Q: The target is a copper-transporting P-type ATPase, or perhaps one domain of it: MYTILMKHIDPVCGMVVKEETAKGTYEYKGTTYYFCSESCLNAFKADPEKYLKEGPMGHMPQEEK
The starting design is an antibody Fv, heavy and light chains: VH: QVQLVQSGAEVKKPGSSVKVSCKASGGSVDSFAVSWVRQAPGQGLEWMGWILSAFDITNYAQKFQGRVIITADESSNTAYMELNSLKSEDTAVYYCAKNIGIYDYSSEEIYATWFDIWGQGTMVTVSS VL: DIVLTQTPLSLPVSLGDQASISCRSSQSLVDSKGRTLLHWYLQKPGQSPKLLIYKVSNRASGVPDRFSGSGSGTDFTLKISRVEAEDLGVYFCSQSLHNTNPTFGAGTKLELK

Predicted complex (target, then binder):
Amino acid sequence: MYTILMKHIDPVCGMVVKEETAKGTYEYKGTTYYFCSESCLNAFKADPEKYLKEGPMGHMPQEEK
Amino acid sequence: QVQLVQSGAEVKKPGSSVKVSCKASGGSVDSFAVSWVRQAPGQGLEWMGWILSAFDITNYAQKFQGRVIITADESSNTAYMELNSLKSEDTAVYYCAKNIGIYDYSSEEIYATWFDIWGQGTMVTVSS
Amino acid sequence: DIVLTQTPLSLPVSLGDQASISCRSSQSLVDSKGRTLLHWYLQKPGQSPKLLIYKVSNRASGVPDRFSGSGSGTDFTLKISRVEAEDLGVYFCSQSLHNTNPTFGAGTKLELK
């Protein structure tokens, strides 16, 4: 667990997020999650179990066109 | 979006080495995992290994263990695959591909998944 | 390694036909969280592979809805409801079950009759 203390995987998009440049955090069931964008943060907050069970979608949630 | 652009085709003699580059744009190479996959002429796809440099993770398929070296250089935003002791059966198109990462909180392990972005491929021909 | 067996290896079609491609795994592709890690790629002539479908049935960005995936456990199917010229090429199934190396099926060549 040496290199993950300051680096995380965004549970929505699957990209590496550094704590110092994360765009948001959210605590769910005792675990703090880090996000690369507000879009990823908002998607996770809306349905955390979707991403924890199904895994990341592989891209940031798209804004409506 | 992330794009991956690979170095040009190479012709090599048996016993030599090749080092293929994979330059990322639209994202940093330390933000995702990079796999290397090859395809011999007229044949299917064969995974060789991957790197997630942000976490110092490198994994190789057992078939290539000892012959392949996968690295990444954040300053040039480029991943590399070096294949040593080349044989004629190593003639193939070599692809780099971006992996999606999953962190499993129960096991505290990081897993690579499917390949969402692929480089254009690099033909390596090994002939005497 | 997990073996993926695709059938058929060659699938001749006319434009507008429905096409169906099978992939069978030597073992279950369901992980401990119930996810099924089976994916599909298309390699058009002269191009690199592109992701079509991930986790059995999820279309990648930009993939038309005439592509659909289904299946469970060890048996999976990719369907194309109406084949277009741009769909021609080789289709590969692939698995990414953790604690194993990723593997690919041998490919199914979708080609004109």
How does it sit on the target?

A: Mostly through its heavy chain. Numbering here simply runs along each chain. In CDR-H2, heavy Phe55 packs against target Ile4, Lys7, His8, Ile9 and Val16, beside heavy Ala54, which touches Val16. In CDR-H1, heavy Asp30 forms a salt bridge with target Lys18. CDR-H3 reaches target Met15, Gly14, the Thr31/Tyr33 strand and the loop at Pro56 and Gly58. The light chain adds Arg35 and Lys55 near target Lys53 and Glu54. All of this is computed, not measured: structures come from a prediction model, and each reported effect rests on its interface score.

Q: Round one is heavy G101L, in CDR-H3. Does it improve complementarity at the interface with the target?

A: Yes, predicted binding improves, and Leu101 is carried forward. Gly101 offers only a backbone-to-backbone hydrogen bond with target Gly14. Leu101 keeps that bond and adds packing on target Ile9. A likely reason is that a greasy side chain suits a greasy neighbour where glycine has nothing to offer.

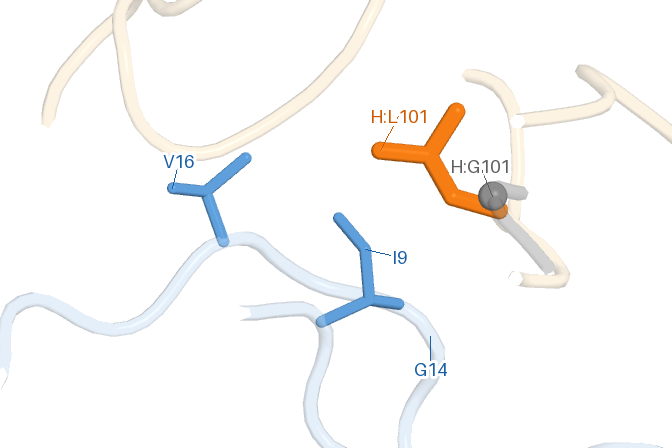
Heavy G101L, with the old side chain in gray, the new one in orange and target residues Ile9, Gly14 and Val16 in blue. Here and below, any dashes link polar atoms that lie close in one sampled model; the discussion ignores those that don't recur across predictions.

Q: Round two combines heavy S31R in CDR-H1 with I102L and T113L in CDR-H3. Is this variant worth pursuing for binding?

A: Yes, it is predicted to bind better, and all three mutations join the parent sequence. Ser31 has a backbone hydrogen bond with target Val16; Arg31 keeps it, packs on Met15 and adds a side-chain hydrogen bond to Val16's backbone. Leu102 stays on target Pro56, as Ile102 was, while Leu113 now reaches Pro56, where Thr113 had no steady contact. The extra nonpolar contact may help, but the round can't divide the credit.

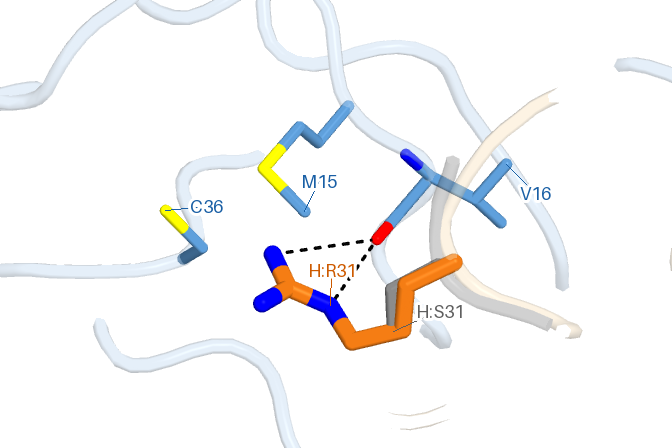
Heavy S31R beside target residues Met15, Val16 and Cys36.

Q: Please excuse the basic question, but what does heavy R31T do to affinity for the target?

A: It leaves predicted affinity about where it was, so the parent sequence keeps Arg31. Thr31 holds the backbone hydrogen bond with target Val16 but loses the packing on Met15 and the side-chain hydrogen bond. Those extras seem to be worth little here, which suggests Arg31 may not be the main source of round two's gain.

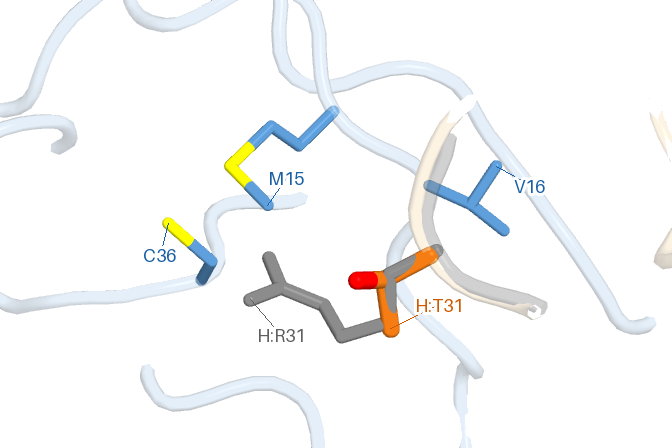
Heavy R31T beside target residues Met15, Val16 and Cys36.

Q: Next is heavy A54D, in CDR-H2. Is this variant predicted to be the better binder?

A: No, it is predicted worse, and Ala54 stays. Ala54 donates nothing but bulk: it packs on target Val16 while its backbone hydrogen-bonds to Lys7. Asp54 keeps the backbone bond and gains a salt bridge with Lys7, yet gives up Val16. The new charge pair apparently doesn't repay placing a charged group where a small nonpolar one sat.

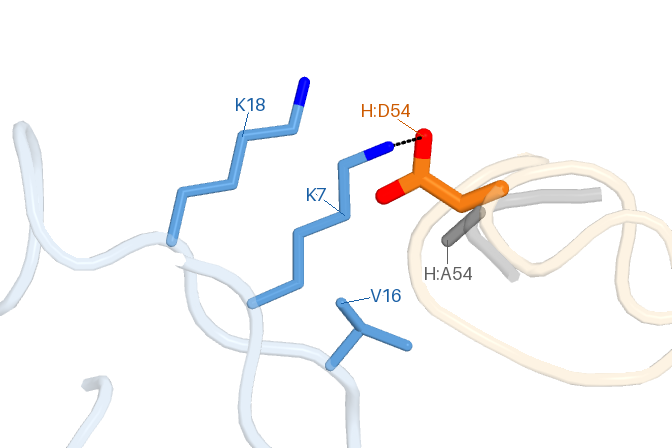
Heavy A54D beside target residues Lys7, Val16 and Lys18.

Q: Claim: the heavy R31W variant and the parent sequence bind the target about equally. True or false?

A: True, they are predicted about equal, and Arg31 remains. Trp31 still packs on target Met15 and keeps the backbone hydrogen bond with Val16, losing only the side-chain one. Since Arg, Thr and Trp all rank alike, the side chain at this position seems to matter little.

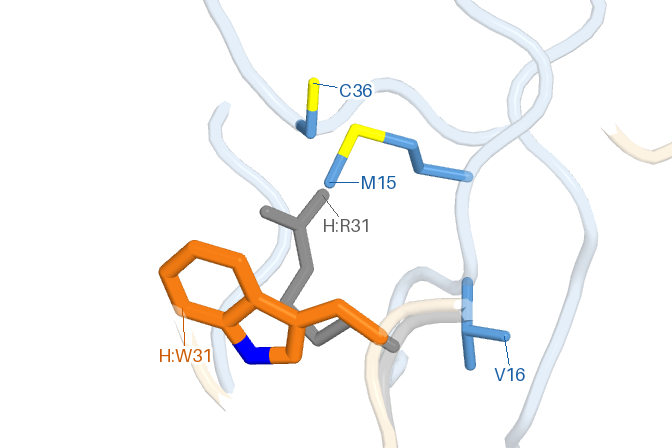
Heavy R31W beside target residues Met15, Val16 and Cys36.

Q: Now three heavy mutations together: F55W in CDR-H2, with L101I and Y105D in CDR-H3. Do they improve complementarity with the target?

A: No, predicted binding worsens by a wide margin, and none is kept. Trp55 still packs on target Lys7, Ile9 and Val16, and Ile101 keeps both of Leu101's contacts. Asp105, however, loses Tyr105's packing on Thr31 and Tyr33, and heavy Trp114 comes away from Pro56 and Met57. Swapping an aromatic ring for a small charged group may contribute, but the three effects can't be separated.

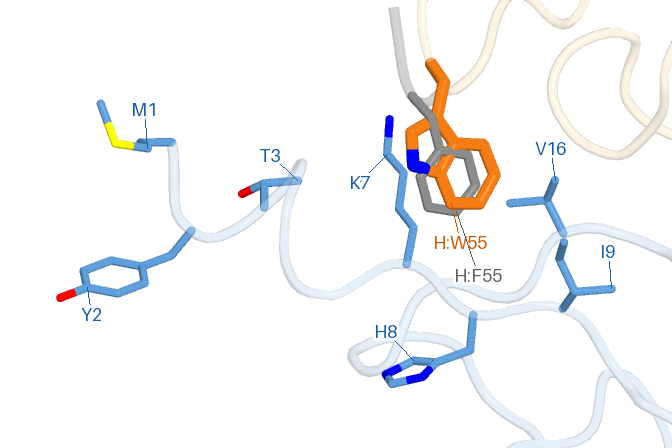
Heavy F55W beside target residues Met1, Tyr2, Thr3, Lys7, His8, Ile9 and Val16.

Q: Turning to the light chain, is the R35N variant, in CDR-L1, worth pursuing for binding?

A: Not for binding; it is predicted to be about unchanged, so Arg35 stays. Asn35 keeps the side-chain hydrogen bond to the backbone of target Lys53 and the packing on Glu54, losing only the packing on Lys53. Nearby contacts around the Pro56 to Gly58 loop rearrange. The shorter polar side chain seems to do enough of the same job.

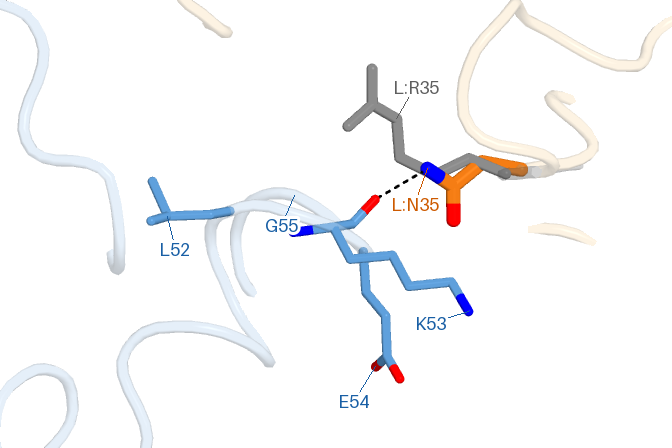
Light R35N beside target residues Leu52, Lys53, Glu54 and Gly55.

Q: What does heavy F55I, on its own, do to affinity for the target?

A: It reduces predicted affinity sharply, and Phe55 stays. Phe55 packs on target Lys7, Ile9 and Val16; Ile55 has no steady contact with the target at all. Isoleucine is nonpolar too, so greasiness alone seems insufficient: the likely loss is the size and flat aromatic face of phenylalanine.

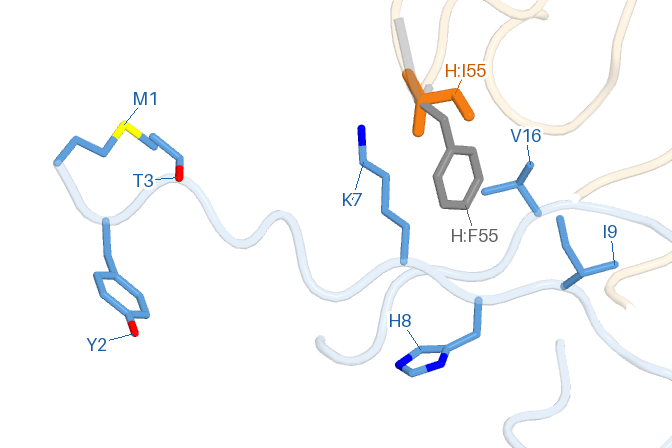
Heavy F55I beside target residues Met1, Tyr2, Thr3, Lys7, His8, Ile9 and Val16.

Q: Another trio in the heavy chain: A54L in CDR-H2, with I110G and D116E in CDR-H3. Is it predicted to be the better binder?

A: No, it is predicted far worse, and the parent sequence stands. Ala54 has its contacts with target Lys7 and Val16, while Ile110 has no steady contact and Asp116 only grazes Gly58. For the variant, the model can't place the three new residues reliably, so there are no contacts to explain the drop or to single out a culprit.

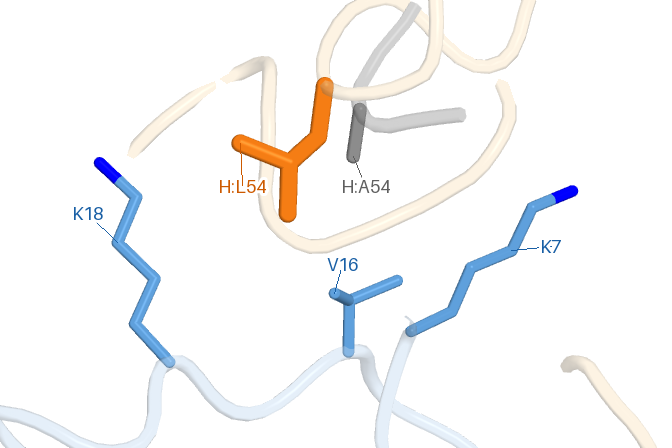
Heavy A54L beside target residues Lys7, Val16 and Lys18.

Q: Claim: a variant with heavy R31S, Y105P and W114Y binds the target about as well as the parent sequence. True or false?

A: False; it is predicted to bind worse, so it is dropped. Ser31 keeps only the backbone bond with target Val16, and Pro105 loses Thr31 and Tyr33. Tyr114 trades Trp114's packing on Pro56 and Met57 for side-chain hydrogen bonds to the backbone of Pro56 and Gly58. Light-chain contacts with Lys53, Pro56 and Met57 also go. Lost nonpolar and aromatic packing is a plausible cause, with no single mutation to blame.

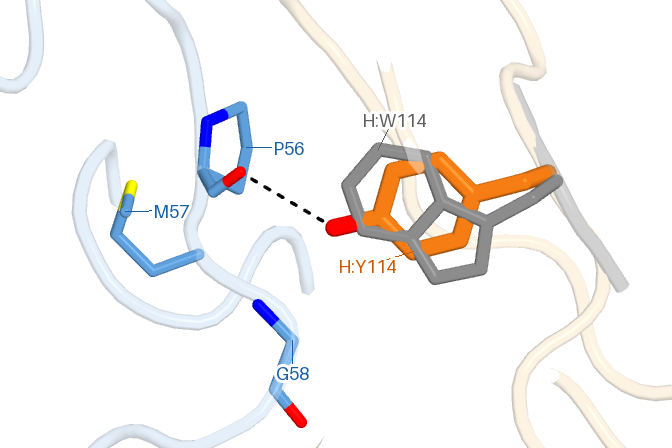
Heavy W114Y beside target residues Pro56, Met57 and Gly58.

Q: Does heavy D30Y, in CDR-H1, improve complementarity with the target?

A: No, predicted binding worsens, and Asp30 stays. Asp30 forms the salt bridge with target Lys18; Tyr30 makes only a glancing contact with Val16. The simplest inference is that an uncharged ring can't replace the negative charge facing that lysine. Contacts with Pro56 and Met57 elsewhere are lost as well.

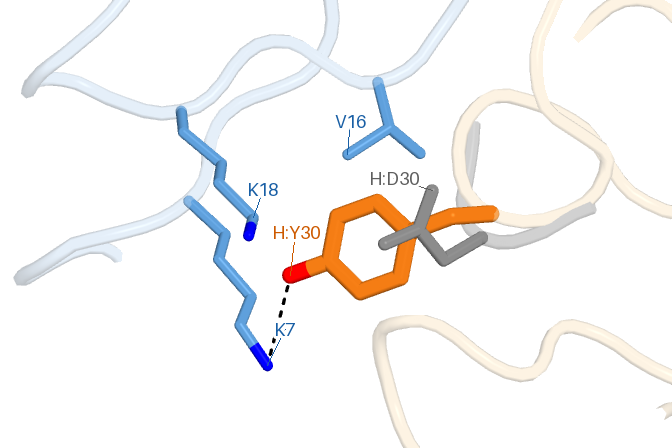
Heavy D30Y beside target residues Lys7, Val16 and Lys18.

Q: Is a variant with heavy R31S, L113T and W114H worth pursuing for binding?

A: No, it is predicted to bind worse, and the parent sequence is unchanged. Ser31 again keeps just the backbone bond with target Val16. Thr113 loses Leu113's contact with Pro56, and His114 makes only slight contact with Met57 where Trp114 packs on both Pro56 and Met57. Thinner nonpolar cover over that loop may be the reason, though the mutations came together.

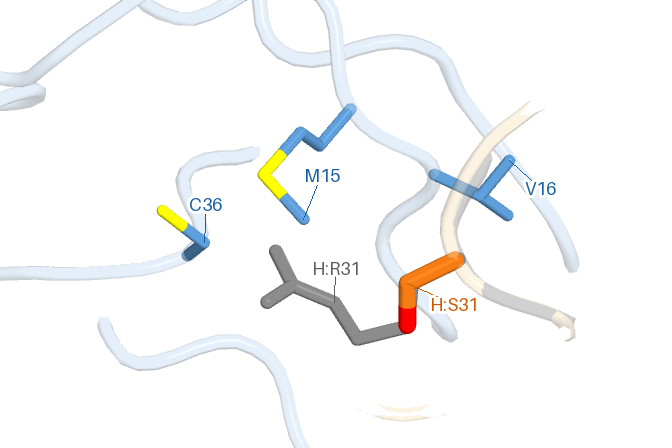
Heavy R31S beside target residues Met15, Val16 and Cys36.

Q: What does heavy I110P, in CDR-H3, do to affinity for the target?

A: It leaves predicted affinity about the same, so Ile110 stays. Ile110 has no steady contact in the parent sequence, and Pro110 merely grazes target Ile9. With little at stake on either side, a level result is unsurprising.

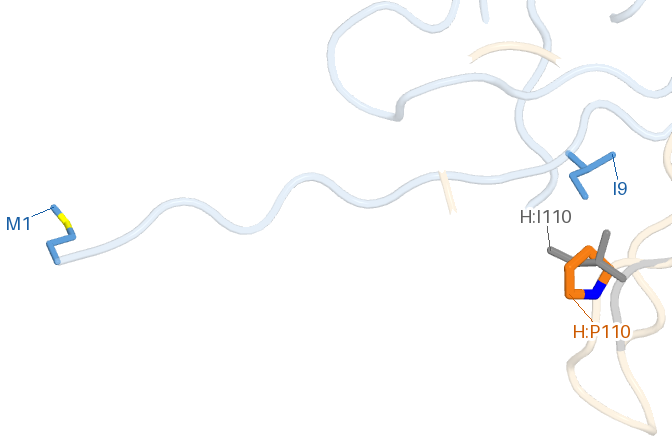
Heavy I110P beside target residues Met1 and Ile9.

Q: Next, heavy F55L in CDR-H2 with L101N and L102F in CDR-H3. Is this variant predicted to be the better binder?

A: No, it is predicted far worse, and none is kept. Leu55 holds only target Lys7, losing Ile9 and Val16. Asn101 gives up packing on Ile9, though its side chain hydrogen-bonds to Gly14's backbone. Phe102 does gain Gly55 alongside Pro56. The Asp30 salt bridge with Lys18 also disappears. Reduced nonpolar packing probably matters, but the shares are unknown.

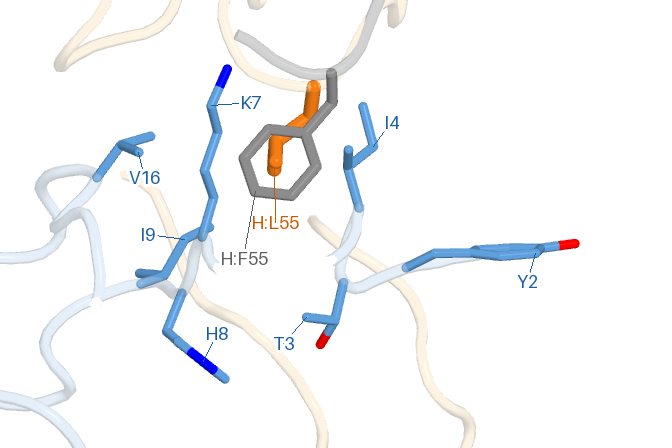
Heavy F55L beside target residues Tyr2, Thr3, Ile4, Lys7, His8, Ile9 and Val16.

Q: Claim: the heavy Y105K variant and the parent sequence bind the target about equally. True or false?

A: True, they are predicted about equal, and Tyr105 stays. Tyr105 packs on target Thr31 and Tyr33, whereas Lys105 only brushes Thr31. That packing therefore seems to add little by itself.

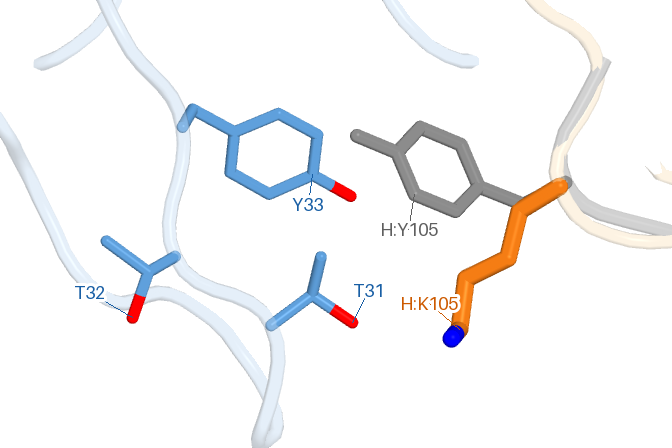
Heavy Y105K beside target residues Thr31, Thr32 and Tyr33.

Q: Does heavy I57K, in CDR-H2, improve complementarity with the target?

A: Yes, predicted binding improves, and Lys57 is carried forward. Yet neither Ile57 nor Lys57 has a steady contact with the target, so the contacts don't explain the gain.

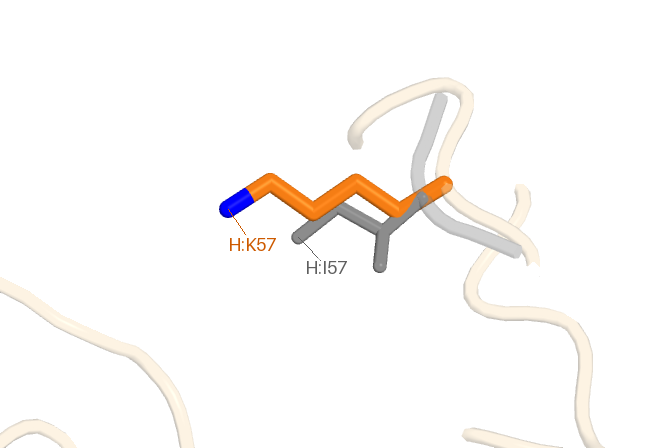
Heavy I57K, with no target residue close enough to be drawn.

Q: Which design is best overall, and how does it compare with the start?

A: The round sixteen variant, carrying heavy S31R, I57K, G101L, I102L and T113L. It is predicted to be far better than the start, with moderate confidence in the modelled interface. Its sequences are: VH: QVQLVQSGAEVKKPGSSVKVSCKASGGSVDRFAVSWVRQAPGQGLEWMGWILSAFDKTNYAQKFQGRVIITADESSNTAYMELNSLKSEDTAVYYCAKNILLYDYSSEEIYALWFDIWGQGTMVTVSS VL: DIVLTQTPLSLPVSLGDQASISCRSSQSLVDSKGRTLLHWYLQKPGQSPKLLIYKVSNRASGVPDRFSGSGSGTDFTLKISRVEAEDLGVYFCSQSLHNTNPTFGAGTKLELK

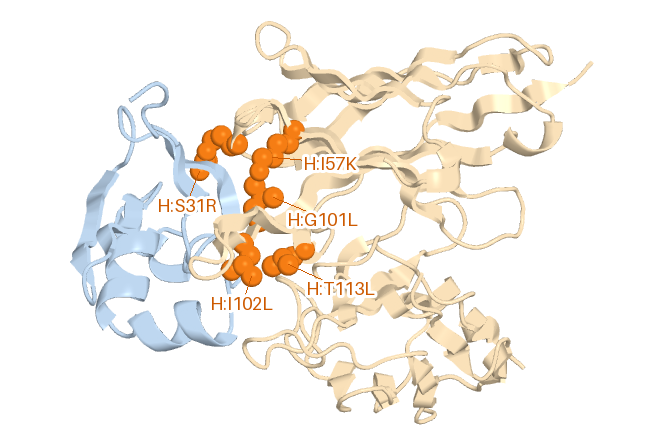
The whole final complex, with the target in pale blue, the binder in pale orange and the side chains that differ from the start as orange spheres.

Q: So what does this target want from a binder?

A: The predictions favor a large aromatic at heavy 55, over target Lys7, Ile9 and Val16. Phe serves; Ile alone is far worse, and Trp and Leu appear only in failing combinations. Beside it, heavy 54 favors small, nonpolar Ala over Asp. Heavy 30 favors a negative charge facing Lys18. Heavy 101 favors Leu over Gly, near Ile9.

Around Pro56 and Met57, nonpolar side chains look suitable: Leu at heavy 102 and 113, and Trp at 114. That advice is less certain, because those positions were only changed in combinations. Heavy 31, heavy 105 and light 35 tolerate some substitutions, though Asp or Pro at 105 appears only in losing combinations. Lys at heavy 57 is favored for reasons the contacts don't show.

What to avoid is shrinking the aromatic at 55, removing the charge at 30, or trading Ala54's nonpolar contact for a new salt bridge.